User: The target is a carrier domain-containing protein from Streptosporangium.

Target sequence (residues cited without a prefix): MTEPLAIGIAGMISTACEGRLTPEEILGSDISLSALGVTSLAVLRLIDAVEERFDVLLDLGGSAAYLDSFPLLVGHVDATLASRVVVVEIARSR

Starting antibody Fv (heavy chain H: and light chain L:, each numbered sequentially): VH: EVKLEESGGGLVQPGGSMKLSCVASGFTSKRYWMNWVRQSPEKGLEWVAEIGISTYSEVTYYAESVKGRFTISSDKSKRSVYLQMNNLRAEDTGIYFCSLNVRFLKYWGQGTLVTVSS VL: QAVVTQESALTTSPGETVTLTCRSSTGAIAAFNFANWVQEKPDHLFTGLIGGTILRLPGVPARFSGSLIGDKAALTITGAQTDDEAIYFCALNLDGSWVFGGGTKLTVL

Structure prediction before any mutation:
Amino acid sequence: MTEPLAIGIAGMISTACEGRLTPEEILGSDISLSALGVTSLAVLRLIDAVEERFDVLLDLGGSAAYLDSFPLLVGHVDATLASRVVVVEIARSR
Amino acid sequence: EVKLEESGGGLVQPGGSMKLSCVASGFTSKRYWMNWVRQSPEKGLEWVAEIGISTYSEVTYYAESVKGRFTISSDKSKRSVYLQMNNLRAEDTGIYFCSLNVRFLKYWGQGTLVTVSS
Amino acid sequence: QAVVTQESALTTSPGETVTLTCRSSTGAIAAFNFANWVQEKPDHLFTGLIGGTILRLPGVPARFSGSLIGDKAALTITGAQTDDEAIYFCALNLDGSWVFGGGTKLTVL
């Protein structure tokens, strides 16, 4: 699940950049998205795509440092989705 | 058309408590942010608190000056947000606005006055 | 505590282009600081103009644009109109908080 999620998010970043970065370049990189040349507009497109695809809330008003880091962004989405699974399991055990 | 209405302001003594309400209508987004921002002659505009609302969660953030004293909360069914203010100080005096955006500070209410005075 | 600095006042004329700037005490404004521009008209009438540094918000006239210029966020009004006379606030997300500037009073003569 984590590998498909990372590949999916890398694809969304590539699309948000209009193909200027490939998913392979993003998956293979250990530098920040801003250092890779991801612009403010691309970040806004990415946020919209991720929030819509996964029905998650990406905070623009809190600490936004994770948005500049591909692994932190993937981890944030993964953790949010995992917390939903835990809630469903608790409700069923009743 | 998005419409915001704040209520609950008034006069309160230092150390007192007050609860503000904001009702938002005219939008259909299932993910949105509500903010409380206050304005005073001495400090200008000052962000107070933020709540992010989604299907599965709420995320809250507070200005350092109000942490531990103020609590932001919501009632999603009423599209309402509340600000519970405790241990009020003179420095909390101001006009309190709620602001709504899907992502940014687009829509603002007309404000509700809070006066903290002995 | 971070401070957001704006020009206190600017004067322009109808039809002119004017640029308001916004600077952070913490350093250069980056793409992920998400500058917002908010307009205040008399009787505390607030409306958001720009979000995410560059995104013109719904219903905002095309003459308003946001950008980064060097280390600063900027609001440009291309072809100013007399009803653009207002106070313009910059808000930055810094250290997990929204920090407002002191506002720029724009006069259009």
């Amino acid at each position: 699940m984590t590998e498909p999620l990372a590949i999916g998010i890398a694809g969304m970043i590539s699309t948000a950049c209009e193909g200027r970065l490939t998913p392979e370049e993003i998956l293979g990189s250990d530098i920040s998205l801003s250092a890779l040349g991801v612009t403010s507009l691309a970040v806004l497109r990415l946020i919209d795509a991720v929030e819509e695809r996964f029905d998650v809330l990406l905070d623009l008003g809190g600490s936004a440092a994770y948005l500049d880091s591909f692994p932190l962004l993937v981890g944030h989405v993964d953790a949010t989705l995992a917390s939903r699974v835990v809630v469903v399991e608790i409700a069923r055990s009743r | 058309e998005v419409k915001l209405e704040e209520s609950g302001g008034g006069l309160v003594q230092p150390g007192g408590s007050m609860k503000l309400s904001c009702v938002a209508s005219g939008f259909t987004s299932k993910r949105y942010w509500m903010n409380w921002v206050r304005q005073s002659p001495e400090k200008g505009l000052e962000w107070v608190a933020e709540i992010g609302i989604s299907t599965y969660s709420e995320v809250t953030y507070y200005a350092e000056s109000v942490k531990g004293r103020f609590t932001i909360s919501s009632d999603k069914s009423k599209r309402s947000v509340y600000l519970q203010m405790n241990n009020l100080r003179a420095e909390d005096t101001g006009i309190y606005f709620c602001s709504l955006n899907v992502r940014f500070l687009k829509y603002w209410g007309q404000g509700t006055l809070v006066t903290v005075s002995s | 505590q971070a401070v957001v600095t704006q020009e206190s006042a600017l004067t322009t004329s109808p039809g002119e282009t004017v640029t308001l700037t916004c600077r952070s005490s913490t350093g250069a404004i980056a793409a992920f600081n998400f500058a917002n521009w908010v307009q205040e008209k008399p009787d505390h009438l607030f409306t958001g103009l720009i979000g995410g540094t560059i995104l013109r918000l719904p219903g905002v006239p095309a003459r308003f644009s946001g950008s980064l210029i060097g280390d600063k966020a900027a609001l440009t009004i291309t072809g100013a109109q007399t009803d653009d006379e207002a106070i313009y606030f910059c808000a930055l997300n810094l250290d997990g908080s929204w920090v407002f500037g002191g506002g720029t009073k724009l006069t259009v003569l």

Reply: All structures and binding outcomes here are computer predictions, not measurements.

User: Suppose the design had lysine in place of H:Arg31 and leucine in place of L:Trp98. Would it be predicted to bind more poorly?

Reply: Yes, more poorly. In CDR-H1, arginine forms salt bridges with the target's Glu52 and Asp55. Lysine keeps only the Asp55 bridge, adding backbone hydrogen bonds to Glu51 and Val56, so arginine's broader charged tip may suit this acidic patch better. However, position L:98 also loses its faint contact with Leu60, and H:Thr55 its hydrogen bond to Asp55.

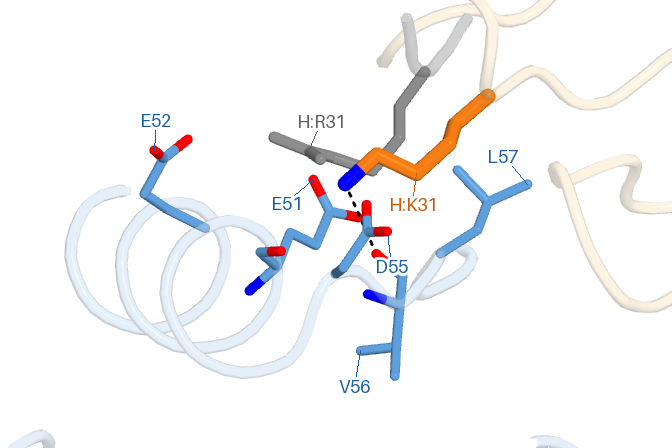
Lysine in place of H:Arg31 near Glu51, Glu52 and Asp55, with the old side chain gray, the new one orange and target residues blue. Here and below, any dashes link polar atoms that lie close in one sampled model; the description keeps to bonds found in a majority of the models.

User: Describe the predicted effect of tryptophan in place of H:Ile53 with glutamine in place of H:Tyr56.

Reply: Decline, and a steep one. In CDR-H2, the isoleucine grazes Leu57 and the tyrosine rests against Asp55 and Arg84. The variant has no reliable pose, so added bulk and a lost ring are only possible causes.

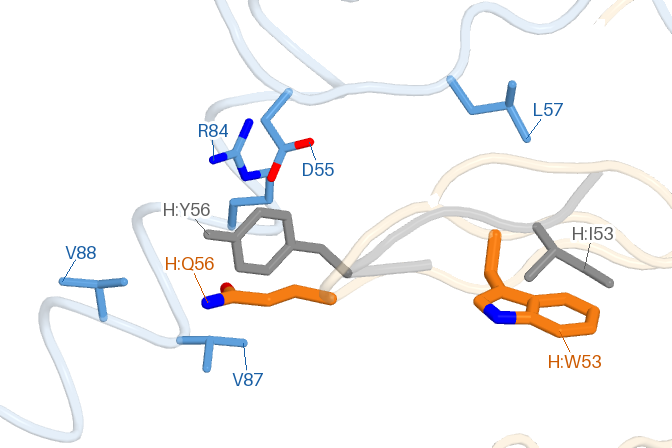
Tryptophan in place of H:Ile53 and glutamine in place of H:Tyr56, near Asp55, Leu57 and Arg84.

User: Would alanine in place of H:Arg103 and glutamate in place of L:Phe34 change predicted binding relative to the incumbent, the best design so far?

Reply: Yes, it is much weaker, with no dependable pose. Alanine cannot make the CDR-H3 arginine's salt bridges to Asp48 and Glu51. Glutamate puts charge where the CDR-L1 phenylalanine meets hydrophobic Leu44, Ile47, Leu60 and Leu67. Either could be costly.

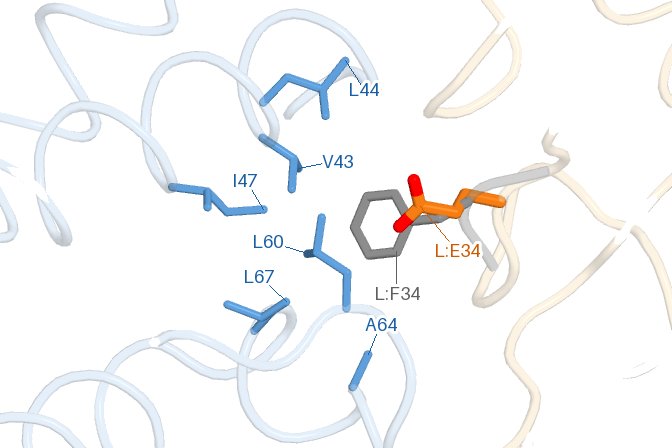
Glutamate in place of L:Phe34, overlaid on the earlier pose near Leu44, Ile47, Leu60 and Leu67.

User: Consider phenylalanine in place of H:Arg31 and tryptophan in place of L:Phe34. Do they raise, lower or preserve predicted binding?

Reply: They lower it greatly, and the binder's placement becomes uncertain. Phenylalanine cannot pair with the acidic residues, while tryptophan, though still aromatic, may be too large for the leucine-rich patch.

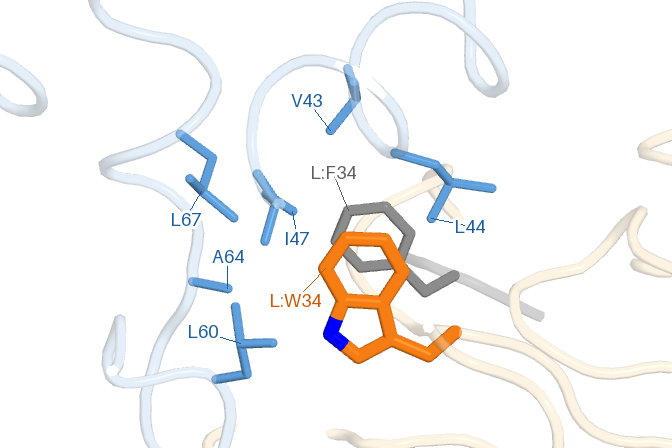
Tryptophan in place of L:Phe34 near Leu44, Ile47, Leu60 and Leu67.

User: What happens to predicted affinity with tyrosine in place of H:Arg31 and isoleucine in place of H:Thr55?

Reply: It falls sharply, and no trustworthy pose emerges. Both original side chains make polar contacts with Asp55. Tyrosine lacks arginine's charge and isoleucine lacks threonine's hydroxyl, which plausibly leaves that aspartate poorly partnered.

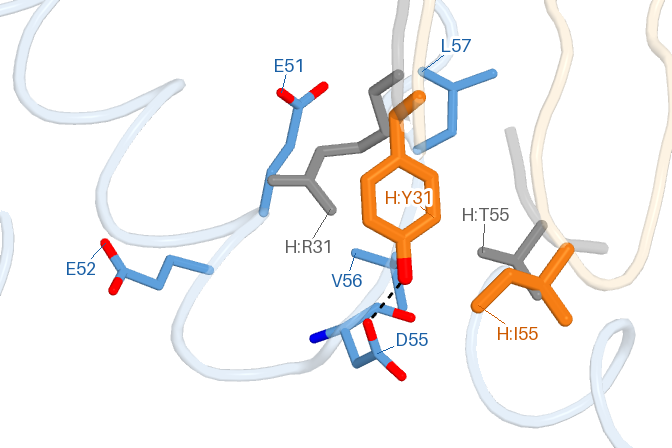
Tyrosine in place of H:Arg31 and isoleucine in place of H:Thr55, near Glu52 and Asp55.

User: Suppose there were lysine in place of H:Thr55 and tryptophan in place of L:Gly52. Would the modelled binder be poorer?

Reply: Yes, poorer. The CDR-L2 glycine only skims Leu44, whereas tryptophan lies against Val43, Leu44 and Ile47 and hydrogen-bonds to Ser40. But L:Ala31 loses Ser40 and L:Phe34 loses Ile47, suggesting that the ring displaces its neighbors. Lysine, despite its charge, trades threonine's hydrogen bond for a glancing contact with Asp55.

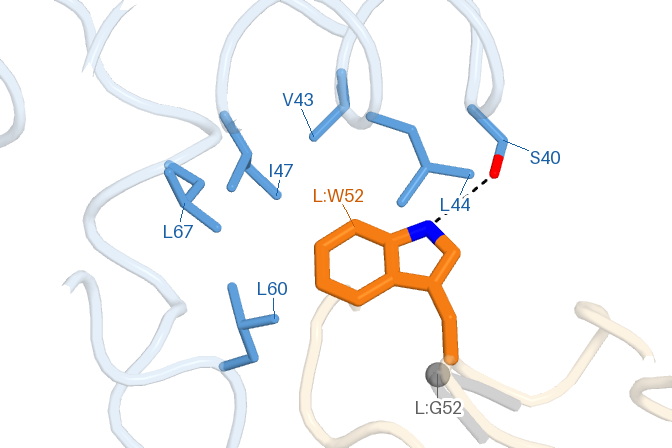
Tryptophan in place of L:Gly52 near Ser40, Val43, Leu44 and Ile47, with the old binder overlaid on the new pose.

User: What is the predicted consequence of tryptophan in place of L:Ile54?

Reply: Decline. This CDR-L2 isoleucine nestles against the helical Leu41 and Leu44, while tryptophan rests on Ser40 instead. L:Ala31 loses Ser40, and the framework residue H:Tyr61 loses its hydrogen bond and packing with Asp59. The large ring may shift the whole binder.

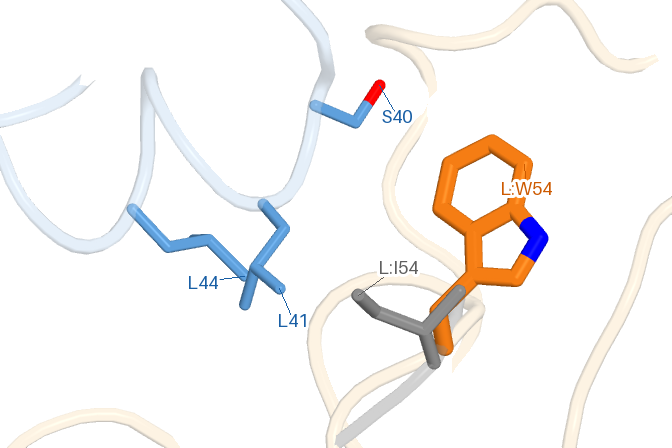
Tryptophan in place of L:Ile54 near Ser40, Leu41 and Leu44.

User: Would alanine in place of L:Gly52 be expected to bind any differently from the incumbent?

Reply: Yes, more weakly, and without a reliable pose. Glycine's marginal contact with Leu44 does not explain this. Since a design with tryptophan here also suffers, the loop may depend on glycine's backbone freedom.

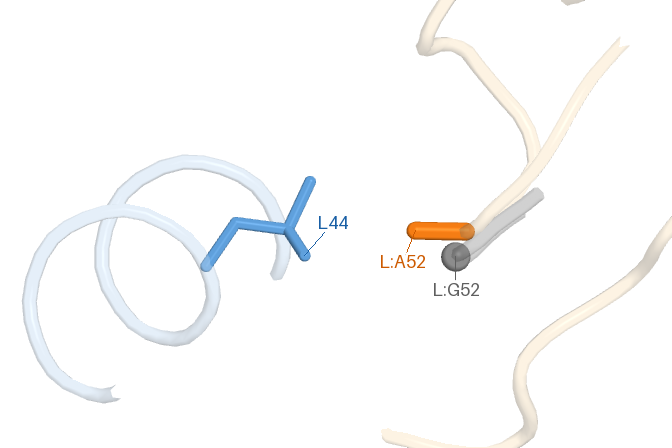
Alanine in place of L:Gly52 beside Leu44.

User: Consider tyrosine in place of H:Arg31 with threonine in place of L:Gly52. Is predicted binding raised, lowered or preserved?

Reply: Lowered substantially, with no credible pose. Tyrosine gives up the salt bridges to Glu52 and Asp55, and threonine adds a branched side chain near Leu44 where even alanine is unfavorable. Their shares cannot be separated.

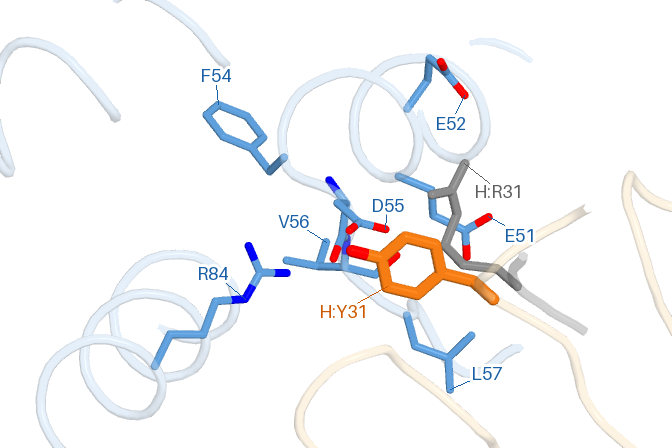
Tyrosine in place of H:Arg31, overlaid on the earlier pose near Glu51, Glu52 and Asp55.

User: What happens to predicted affinity with tyrosine in place of L:Phe32?

Reply: It rises, and this design becomes the incumbent. The CDR-L1 ring keeps its contacts with Leu67 and Asp68 and now also reaches Ala64 and Ala65, while H:Trp33 gains Leu60 and Gly61. The hydroxyl makes no evident hydrogen bond, so broader packing is the likelier explanation.

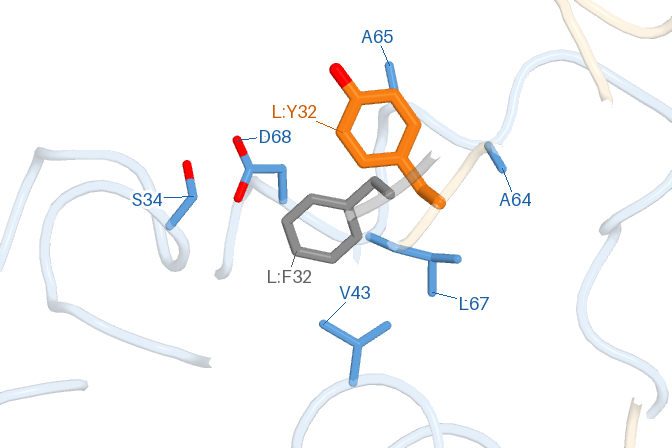
Tyrosine in place of L:Phe32 near Ala64, Ala65, Leu67 and Asp68.

User: Suppose we had asparagine in place of H:Ile53 and glutamate in place of H:Phe104. Would predicted binding be poorer?

Reply: No, about as good as before, so the incumbent stays. Asparagine brushes Leu57 as isoleucine does, though H:Ser54 loses that residue. In CDR-H3, glutamate keeps phenylalanine's contact with Leu44 but drops Ile47. The contacts do not explain why a charge is tolerated there.

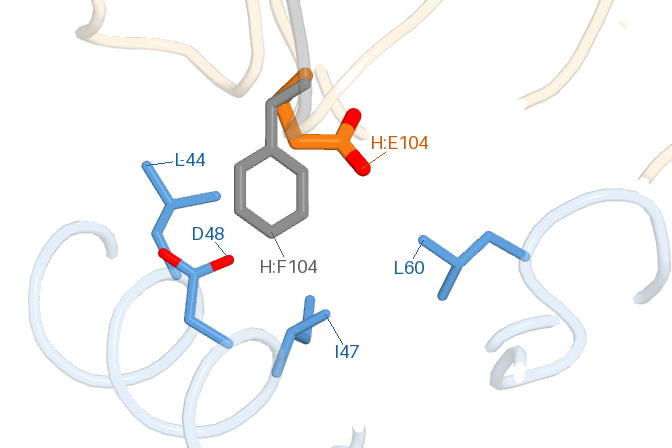
Glutamate in place of H:Phe104 near Leu44, Ile47, Asp48 and Leu60.

User: Give a verdict on the predicted effect of methionine in place of L:Ala30 with valine in place of L:Ile54.

Reply: Improvement, and both substitutions are carried forward. Alanine has no lasting target contact, while the longer methionine just reaches Ser34 and Asp68. Valine retains Leu41 but releases Leu44, and H:Trp33 and H:Tyr61 stop packing against Asp59. These contacts offer no clear reason for the gain.

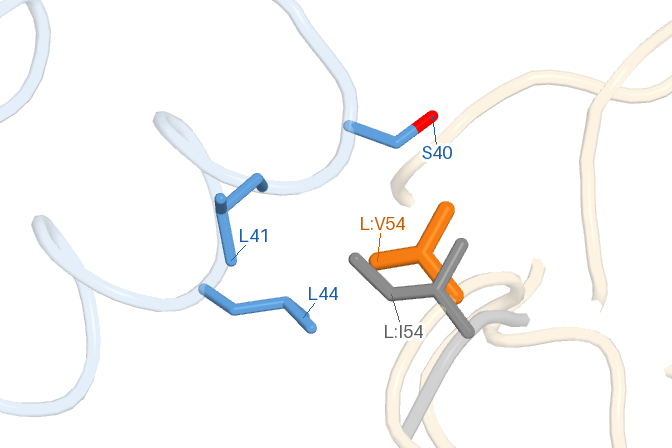
Valine in place of L:Ile54 near Ser40, Leu41 and Leu44.

User: Would proline in place of H:Thr55 and threonine in place of L:Leu57 alter predicted binding?

Reply: Yes, it is stronger, making this the incumbent. Threonine's hydrogen bond to Asp55 disappears, and neither new residue steadily touches the target. Instead, H:Tyr56 hydrogen-bonds to Asp55, H:Arg31 adds a salt bridge to Glu51, and H:Tyr61 bonds to the Gly62 backbone. Proline may hold CDR-H2 in a useful shape, though the light-chain substitution could contribute.

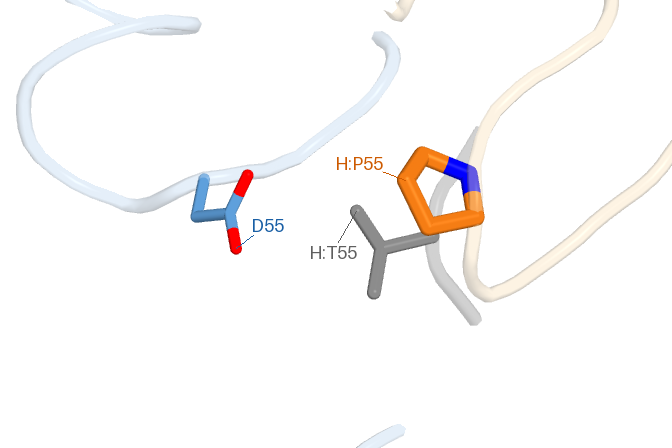
Proline in place of H:Thr55 near Asp55.

User: Consider threonine in place of H:Gly52 and glutamine in place of L:Phe34. Do they raise, lower or preserve modelled binding?

Reply: They lower it greatly. Threonine, like the CDR-H2 glycine, only grazes Leu57. Phenylalanine covers Leu44, Ile47, Leu60, Ala64 and Leu67, but polar glutamine keeps just Leu60, the likelier source of harm. Heavy-chain contacts with Glu51, Gly61 and Gly62 also go.

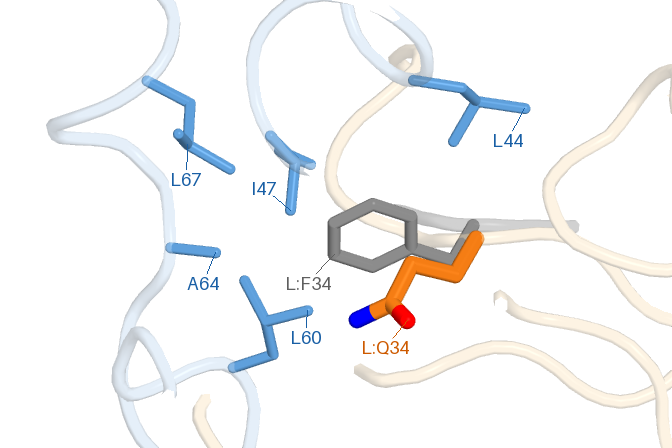
Glutamine in place of L:Phe34 near Leu44, Ile47, Leu60, Ala64 and Leu67.

User: What happens to expected affinity with tryptophan in place of H:Gly52 and glutamine in place of L:Asp95?

Reply: It falls steeply. Tryptophan gains packing against Leu57, Leu60 and Gly61, and the CDR-L3 glutamine adds Gly62 to aspartate's light touch on Ser63. Yet the salt bridges from H:Lys30 to Asp55 and H:Arg31 to Glu51 break, as does H:Tyr61's bond to Gly62. The added bulk may push these partners apart.

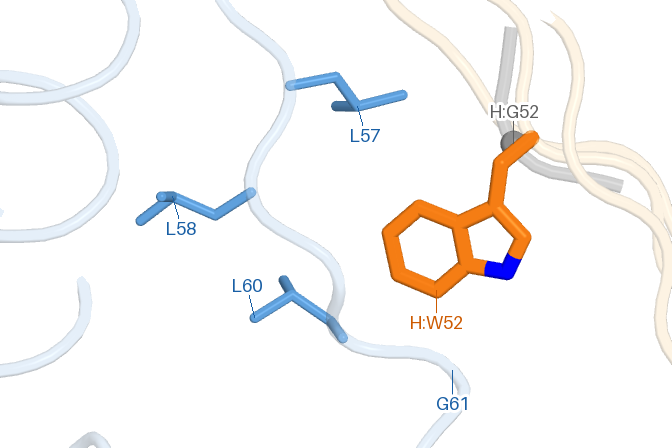
Tryptophan in place of H:Gly52 near Leu57, Leu60 and Gly61.

User: Suppose the design had phenylalanine in place of H:Tyr56 and asparagine in place of L:Asp95. Would it be a poorer binder in the predictions?

Reply: No, about as good, and the incumbent is retained. Phenylalanine loses the hydrogen bond to Asp55 but still leans on Arg84, suggesting that the hydroxyl is dispensable. Asparagine skims Ser63 just as aspartate does.

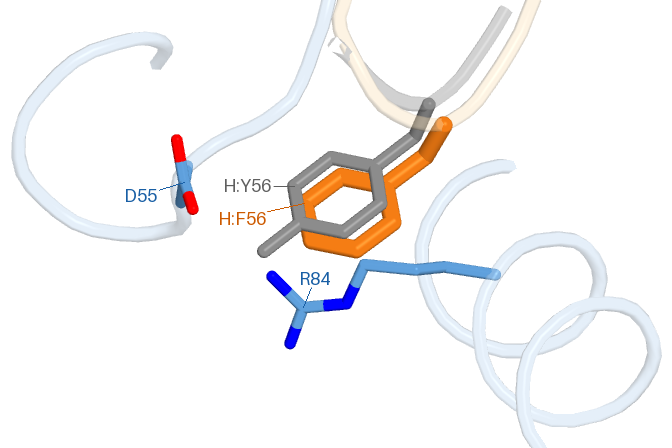
Phenylalanine in place of H:Tyr56 near Asp55 and Arg84.

User: Sum up the predicted effect of histidine in place of H:Phe104 with leucine in place of L:Tyr32.

Reply: Decline. Histidine keeps Leu44 and Ile47, exchanging Leu60 for a hydrogen bond to Asp48. Leucine loses Ala65, while L:Phe34 loses Leu60 and Leu67 and H:Arg31 its Glu51 bridge. Because a design with glutamate at H:104 holds up, the missing tyrosine ring is the stronger suspect.

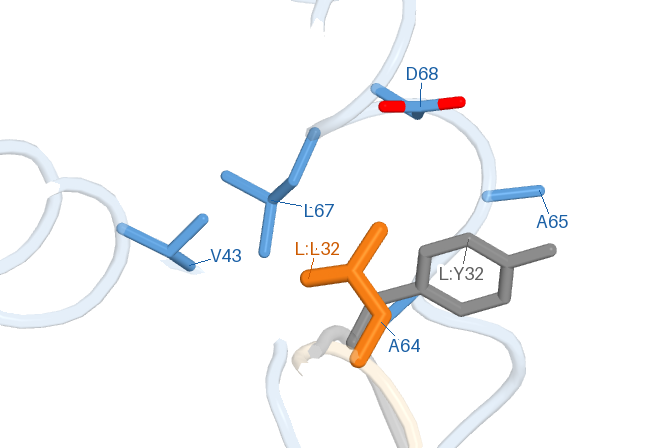
Leucine in place of L:Tyr32 near Ala64, Ala65, Leu67 and Asp68.

User: Would serine in place of H:Arg31 and glutamate in place of H:Ile53 be predicted to bind differently from the incumbent?

Reply: Yes, far more weakly. Serine gives up salt bridges to Glu51, Glu52 and Asp55 and merely brushes Val56 and Leu57. Glutamate grazes Leu57 as before, but brings negative charge toward an acidic surface. H:Lys30 loses Asp55, H:Phe104 loses Leu60, and L:Phe34 loses Ala64. The vanished salt bridges probably matter most.

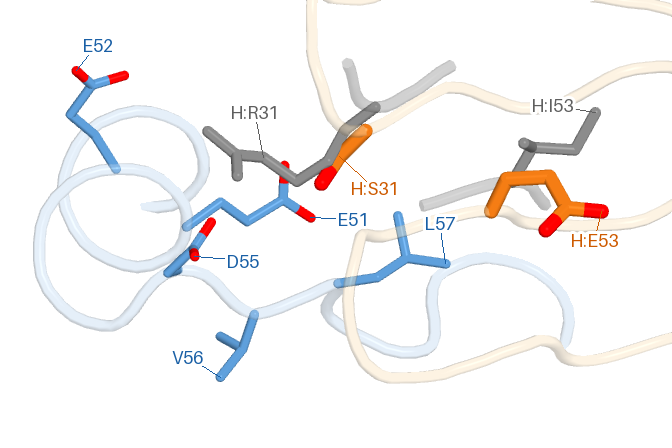
Serine in place of H:Arg31 and glutamate in place of H:Ile53, near Glu51, Glu52, Asp55 and Leu57.

User: Which design is best overall, and what does this target want from a binder?

Reply: The best carries tyrosine in place of L:Phe32, methionine in place of L:Ala30, valine in place of L:Ile54, proline in place of H:Thr55 and threonine in place of L:Leu57. It is predicted to bind far better than the starting design, with a confidently modelled interface.

Final sequence: VH: EVKLEESGGGLVQPGGSMKLSCVASGFTSKRYWMNWVRQSPEKGLEWVAEIGISPYSEVTYYAESVKGRFTISSDKSKRSVYLQMNNLRAEDTGIYFCSLNVRFLKYWGQGTLVTVSS VL: QAVVTQESALTTSPGETVTLTCRSSTGAIMAYNFANWVQEKPDHLFTGLIGGTVLRTPGVPARFSGSLIGDKAALTITGAQTDDEAIYFCALNLDGSWVFGGGTKLTVL

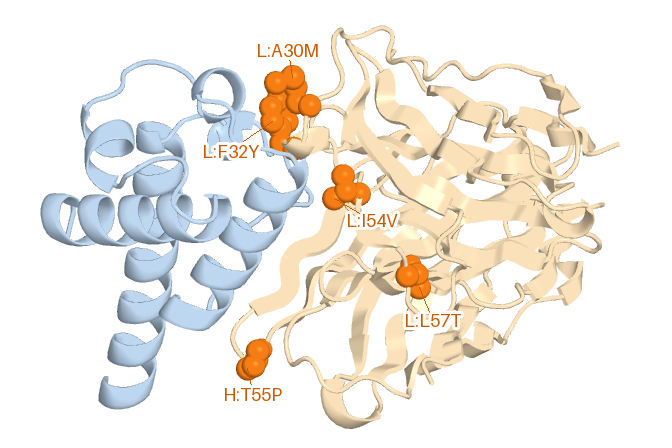
The final complex, with the target pale blue, the binder pale orange and side chains that differ from the start as orange spheres.

The predictions favor positive charge facing the target's acidic residues: H:Arg31 at Glu51, Glu52 and Asp55, H:Lys30 at Asp55, and H:Arg103 at Asp48. On the hydrophobic surface, they favor phenylalanine at L:34 against Leu44, Ile47, Leu60 and Leu67, tyrosine at L:32 across Ala64, Ala65, Leu67 and Asp68, and a compact aliphatic residue at L:54 against Leu41. H:Trp33 and H:Tyr61 cover the loop from Leu57 to Gly62, while H:56 accepts either tyrosine or phenylalanine against Arg84. H:104 appears more forgiving.

They disfavor replacing H:Arg31, L:Phe34 or the glycine at position 52 of either chain, although most of that evidence comes from paired substitutions. Above all, they disfavor extra bulk that gains local contacts at the expense of existing salt bridges and packing.